# Tuning a nanobody against 6-carboxy-5,6,7,8-tetrahydropterin synthase

Our target is a bacterial enzyme, 6-carboxy-5,6,7,8-tetrahydropterin synthase. The site combines helices and a short loop, with charged side chains lying among hydrophobic ones.

Here is the target sequence: MYILKLKTGFSAAHQLTNAYDEKCNASIHGHNWKVLVEIKTEKLINNMVIDFKKIKEIIDELDHKNLNEVLDFEPTAELIAKYIYDKLVDFLLKNKKIEIIVTVWEADNASITYFE

And here is our starting nanobody: QVQLVESGGGSVQAGGSLRLSCAASGNTSSIHAMGWFRQAPGKEREGVAALVKSLGFTYYADSVKGRFTVSLDNAKNTVYLQMNSLKPEDTALYYCAARLKISLSPLGDPEKYSYWGQGTQVTVSA

The two are predicted to dock like this:
Amino acid sequence: MYILKLKTGFSAAHQLTNAYDEKCNASIHGHNWKVLVEIKTEKLINNMVIDFKKIKEIIDELDHKNLNEVLDFEPTAELIAKYIYDKLVDFLLKNKKIEIIVTVWEADNASITYFE
Amino acid sequence: QVQLVESGGGSVQAGGSLRLSCAASGNTSSIHAMGWFRQAPGKEREGVAALVKSLGFTYYADSVKGRFTVSLDNAKNTVYLQMNSLKPEDTALYYCAARLKISLSPLGDPEKYSYWGQGTQVTVSA
Repeated sequence: MYILKLKTGFSAAHQLTNAYDEKCNASIHGHNWKVLVEIKTEKLINNMVIDFKKIKEIIDELDHKNLNEVLDFEPTAELIAKYIYDKLVDFLLKNKKIEIIVTVWEADNASITYFE
Repeated sequence: QVQLVESGGGSVQAGGSLRLSCAASGNTSSIHAMGWFRQAPGKEREGVAALVKSLGFTYYADSVKGRFTVSLDNAKNTVYLQMNSLKPEDTALYYCAARLKISLSPLGDPEKYSYWGQGTQVTVSA
């Protein structure tokens, strides 16, 4: 049994239209987003859990972006975590005994974790 | 500004194959994903297949999985739909479409697609 843990991140701006904090709704905020990807599997592909380059490619789509311009959904930590999760599932579709956990920090003191 | 031109439609007997092409021109670097949609007479337009350019991910409607394959020739900015084991139910006007944004539903949201081709007819006879 193997568990890959990959810490990565991206720099991006966003503006939330439905946030409870009116100040966040009024302006675009830049963040250094942190992401932890955890993948648990019994099977290796090319002697690895996964080619981490594909994980980085998914994350890099968000890097140095205004998320409101590149996403067609509200750029919350929750939906960003779900997006990353969904892309990892799509990449790993052929290996059904994989557990994937995605954690996203918008700020250093709080995170959202998505798994199924 | 993106222009999309479909080709390769036609008539075939059930069990036959066709390959549709969609050539993209203009500001093609802005395209995030390309999709194929179809509309039969009296029915709503439905998603058939999609390809995310940057990641190479492909998505298919359940009704075409295992029979249709979407692919991309980056050098020609051309997306293909290889349609095998065609059925009369596949008869429709087939549209190529492009979207500029990342979506949580990469196949099934036609309103998220910004650019559309004119369509190419596919007719499958029994």

Every structure and binding outcome we discuss is computed rather than measured. Numbering runs sequentially along each chain, without an antibody scheme.

At the outset, the binder's CDR2 loop meets the helices around target E61 and K87, while CDR3 runs along target V70 to F73. Each round mutates the working design, meaning the best so far.

## Round 1: L55->E

L55->E seems to diminish predicted affinity, so we keep leucine. In CDR2, it rests against target E57, I58 and E61. Glutamate forms a salt bridge with target K87 but brings its negative charge close to E61, and binder Y59 loses its hydrogen bond to K87. Repulsion and lost packing plausibly outweigh the bridge.

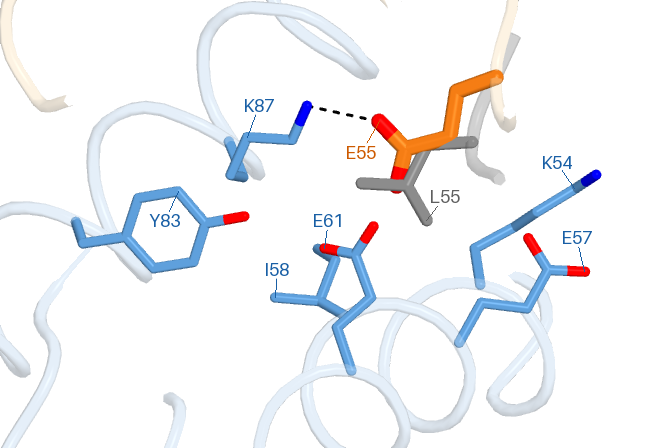
L55->E, with the old side chain gray, the new one orange, and target residues including E57, I58, E61 and K87 blue. Dashes in these pictures mark polar contacts in a single prediction; the discussion ignores those that don't recur across predictions.

## Round 2: K112->R

Predicted binding, given K112->R, stays about level. This CDR3 lysine lies against target D72. Arginine keeps that contact, adding a salt bridge and a hydrogen bond to D72's backbone. Such bonds may only repay the cost of shedding water. Lysine stays.

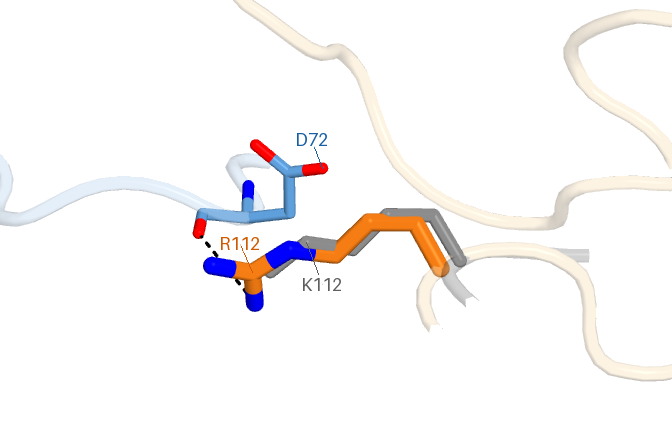
K112->R beside target D72.

## Round 3: I102->P

The I102->P variant probably binds far worse, according to the prediction. In CDR3, isoleucine nestles against target E61, L71 and Y83, while its backbone hydrogen-bonds to those of target V70 and D72. The variant cannot be placed reliably. Proline lacks an amide hydrogen, so it may break that pairing.

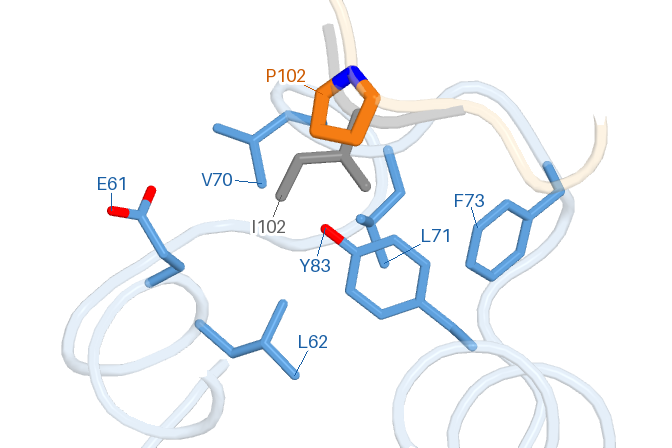
I102->P among target E61, V70, L71 and Y83.

## Round 4: S103->W

Given S103->W, the binder is expected to bind far worse. This CDR3 serine hydrogen-bonds to target D72. With tryptophan, no trustworthy complex emerges, so we can only infer that the missing hydroxyl or added bulk is responsible. Our starting sequence remains the working design.

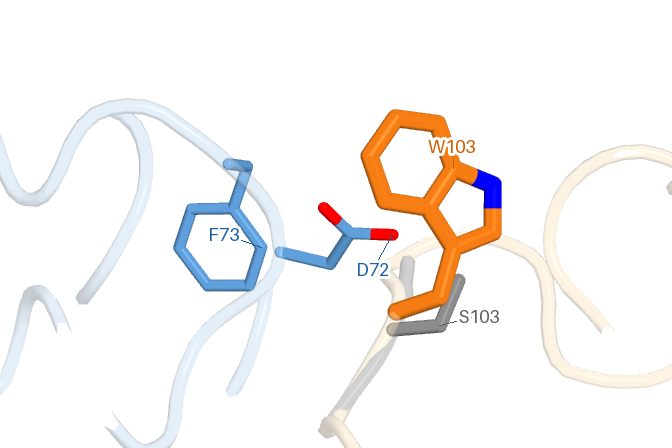
S103->W near target D72 and F73.

## Round 5: V52->L

It would seem that V52->L leaves predicted affinity higher. Valine, in CDR2, only grazes target E61. The longer leucine reaches target K87, whose hydrocarbon stem can suit a nonpolar neighbor. That packing may explain the gain, although binder S54 loses its hydrogen bond to E61. We carry L52 forward.

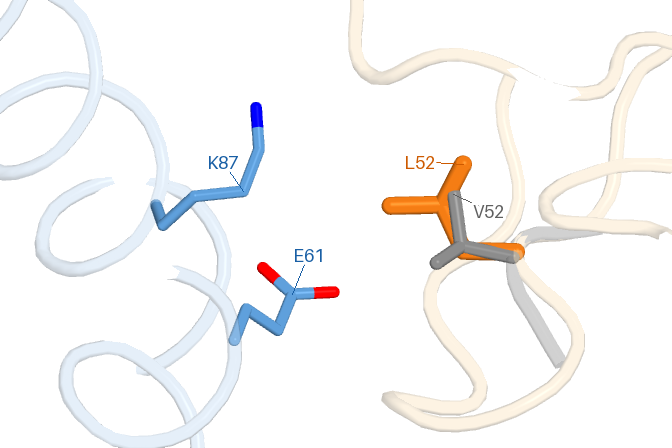
V52->L with target E61 and K87.

## Round 6: S103->F

S103->F seems to diminish modelled affinity sharply, so serine stays. Phenylalanine's side chain cannot replace the hydrogen bond to target D72, and the binder's placement becomes uncertain. As with tryptophan, both size and chemistry could matter.

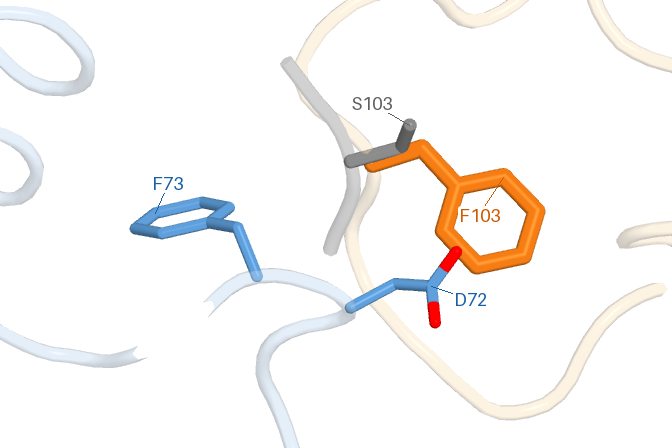
S103->F beside target D72 and F73.

## Round 7: L55->D

Computed binding, given L55->D, drops steeply. Aspartate trades leucine's packing against target E57, I58 and E61, and a backbone hydrogen bond to target K54, for a salt bridge with target K87. Binder S54 regains its bond to E61, but binder L52, F57 and Y59 all lose contacts with K87. Again, charge appears a poor substitute for packing.

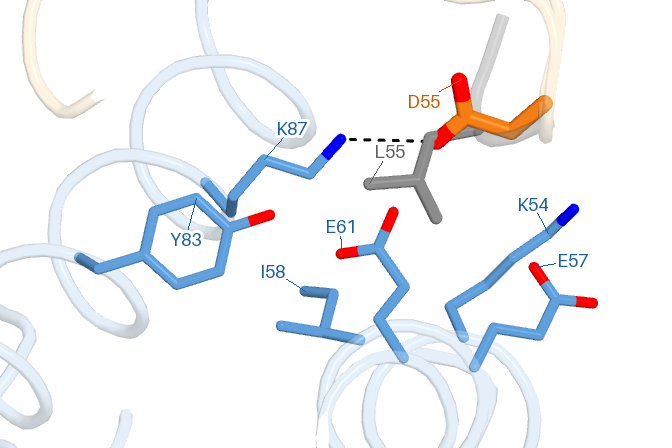
L55->D among target K54, E57, I58, E61 and K87.

## Round 8: I102->F

The I102->F variant is predicted to bind far worse. Phenylalanine is hydrophobic and retains the amide hydrogen, yet it yields no dependable bound arrangement. Perhaps the space among target E61, L71 and Y83 fits isoleucine's branched shape but cannot accept a ring.

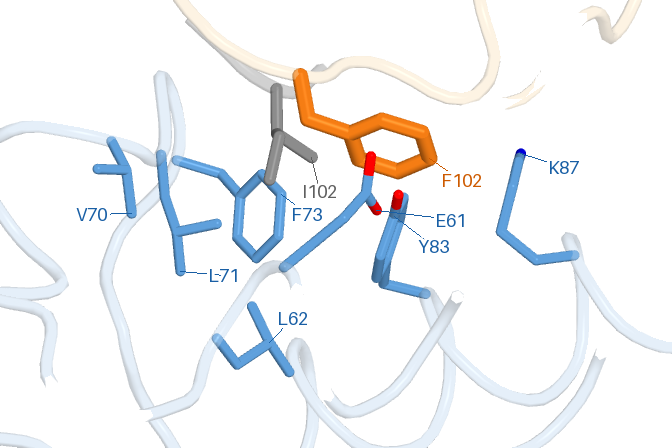
I102->F, overlaid on the earlier design's pose, with target E61, L71, F73 and Y83.

## Round 9: S103->L

If the binder is given S103->L, it will likely bind far worse, the computation suggests. Leucine has no hydroxyl to offer target D72, and the complex is left unresolved. So the trouble here extends beyond aromatic side chains.

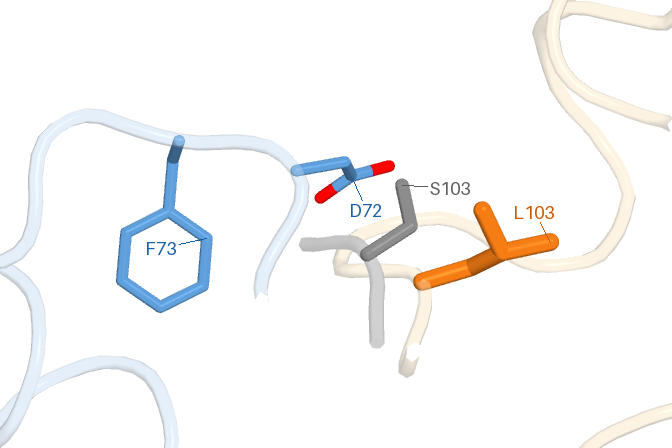
S103->L near target D72 and F73.

## Round 10: L104->I

It would seem that L104->I leaves predicted affinity much lower. This CDR3 leucine touches target F73 and Y83, whereas isoleucine keeps only F73. Binder R99 gains a salt bridge with target D72, but binder K112 loses its packing there, and binder K101 loses its hydrogen bond to target N68's backbone. Moving one branch apparently unsettles the loop's fit.

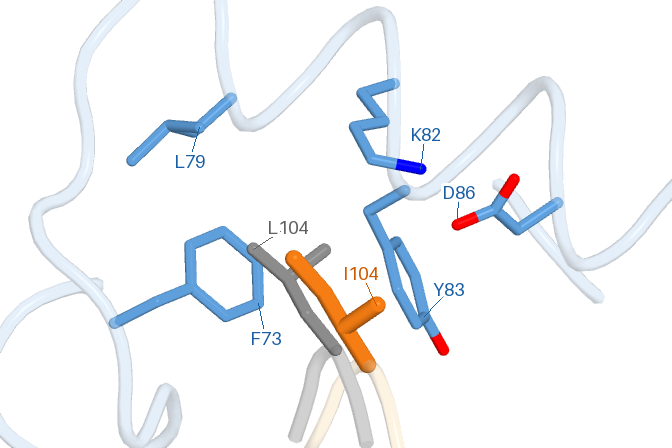
L104->I with target F73, L79, K82, Y83 and D86.

## Round 11: L55->K

L55->K seems to diminish computed affinity greatly. We might expect lysine to complement target E57 and E61, but leucine's packing there gives way to no convincing complex. With both charges faring badly, this position probably needs a nonpolar side chain.

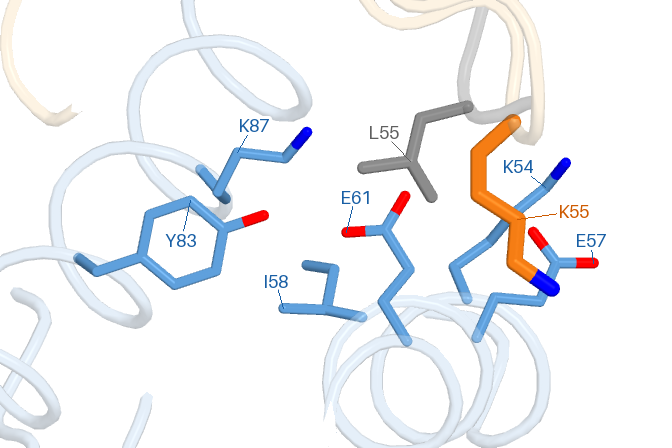
L55->K among target K54, E57, I58, E61 and K87.

## Round 12: Y59->K

Predicted binding, given Y59->K, falls a long way. This CDR2 tyrosine hydrogen-bonds to target K87 and D90 and leans on D90. Lysine offers just a salt bridge with D90. Binder L52 also loses its packing against K87, and binder L55 its backbone bond to target K54. Tyrosine's ring and hydroxyl may help seat the whole loop.

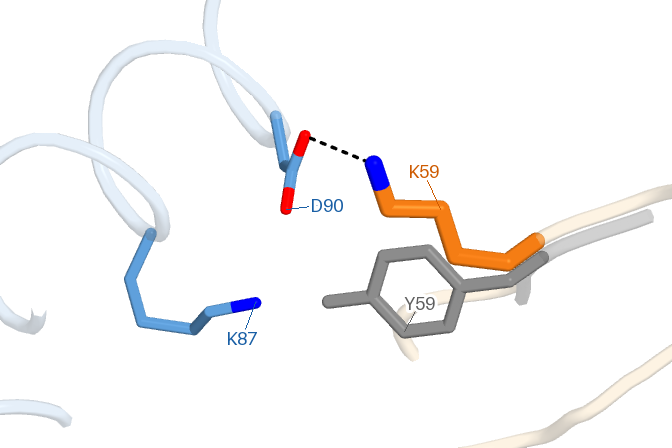
Y59->K beside target K87 and D90.

## Round 13: L52->E

The L52->E variant probably binds worse, as modelled. Glutamate replaces packing against target K87 with a salt bridge, but approaches the like charge of target E61, a plausible penalty. Binder I102 loses contact with E61, and binder L55 its bond to target K54. The working design still carries only V52->L.

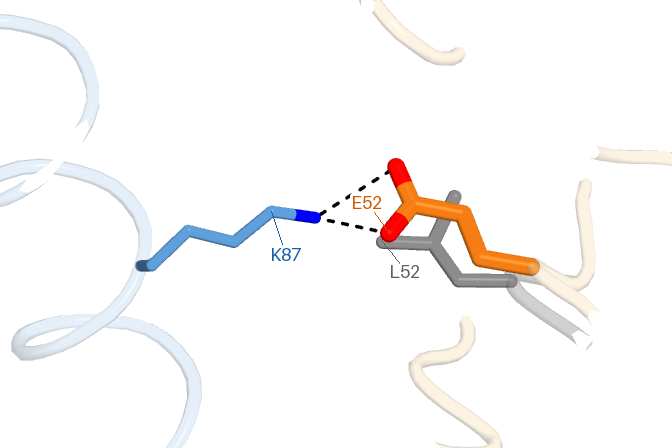
L52->E next to target K87.

## Round 14: F57->L

Given F57->L, the binder is expected to bind better. Phenylalanine, in CDR2, covers target K87, D90 and F91, and leucine retains the latter two. Binder L55 now reaches K87 and F91, though it loses its bond to target K54 and binder L52 comes away from K87. The smaller side chain may let L55 settle more fully. We adopt the mutation.

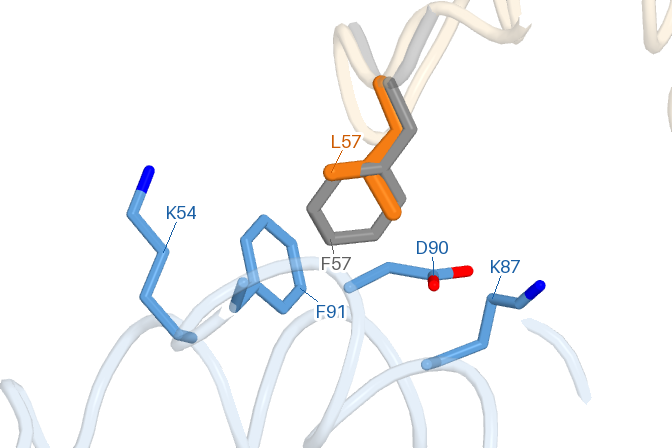
F57->L among target K54, K87, D90 and F91.

## Round 15: S103->L

It would seem that S103->L, on this new working design, again leaves predicted affinity far lower. The hydroxyl that bonds to target D72 is gone, and the binder has no reliable placement. The change in CDR2 evidently does not compensate.

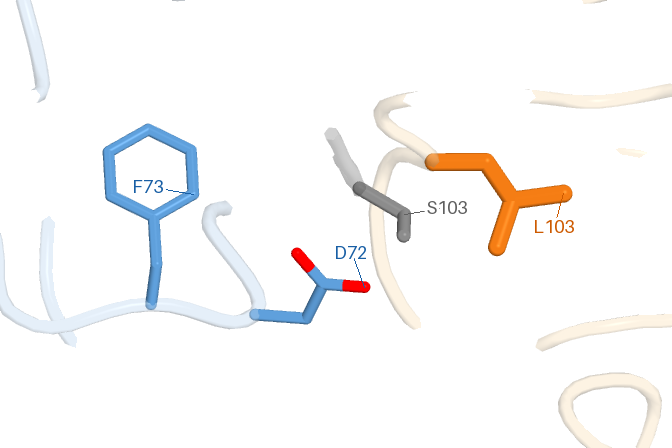
S103->L with target D72 and F73.

## Round 16: K101->R

K101->R seems to leave predicted affinity essentially intact. This CDR3 lysine lies along target V70, L71 and D72. Arginine does likewise and adds hydrogen bonds to the backbones of target N68 and L71. The shared packing may matter more than those bonds, and we keep lysine.

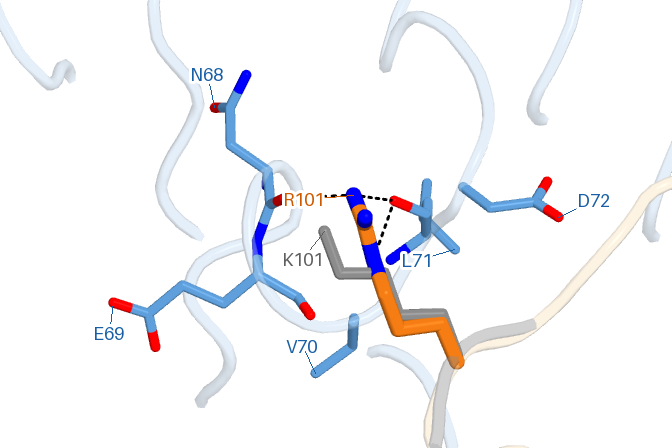
K101->R alongside target N68, V70, L71 and D72.

## What this target wants

Our best design carries V52->L + F57->L and is predicted to bind far better than the start, with a confidently modelled interface.

Here is its sequence: QVQLVESGGGSVQAGGSLRLSCAASGNTSSIHAMGWFRQAPGKEREGVAALLKSLGLTYYADSVKGRFTVSLDNAKNTVYLQMNSLKPEDTALYYCAARLKISLSPLGDPEKYSYWGQGTQVTVSA

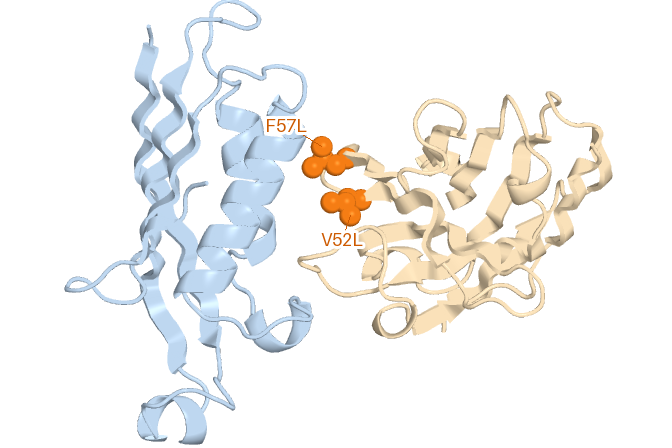
The whole final complex, target pale blue and binder pale orange, with the side chains from V52->L + F57->L as orange spheres.

In CDR2, the predictions favor leucines. Binder L55 spans target E57, I58, E61, K87 and F91, while binder L57 meets target D90 and F91. Leucine is also the best residue tried at binder position 52, though the final contacts do not explain why. Binder Y59 supplies a ring and hydrogen bonds to target K87 and D90.

In CDR3, they favor precise shapes: binder I102 for packing and backbone pairing, small polar S103 for bonding to target D72, and binder L104 for reaching both target F73 and Y83. Binder positions 101 and 112 accept lysine or arginine.

They argue against charge at binder position 55, glutamate at 52, lysine at 59, proline or phenylalanine at 102, bulky hydrophobic residues at 103, and isoleucine at 104. For all the charge on this surface, the predictions favor keeping well-fitted packing over trading it for a salt bridge.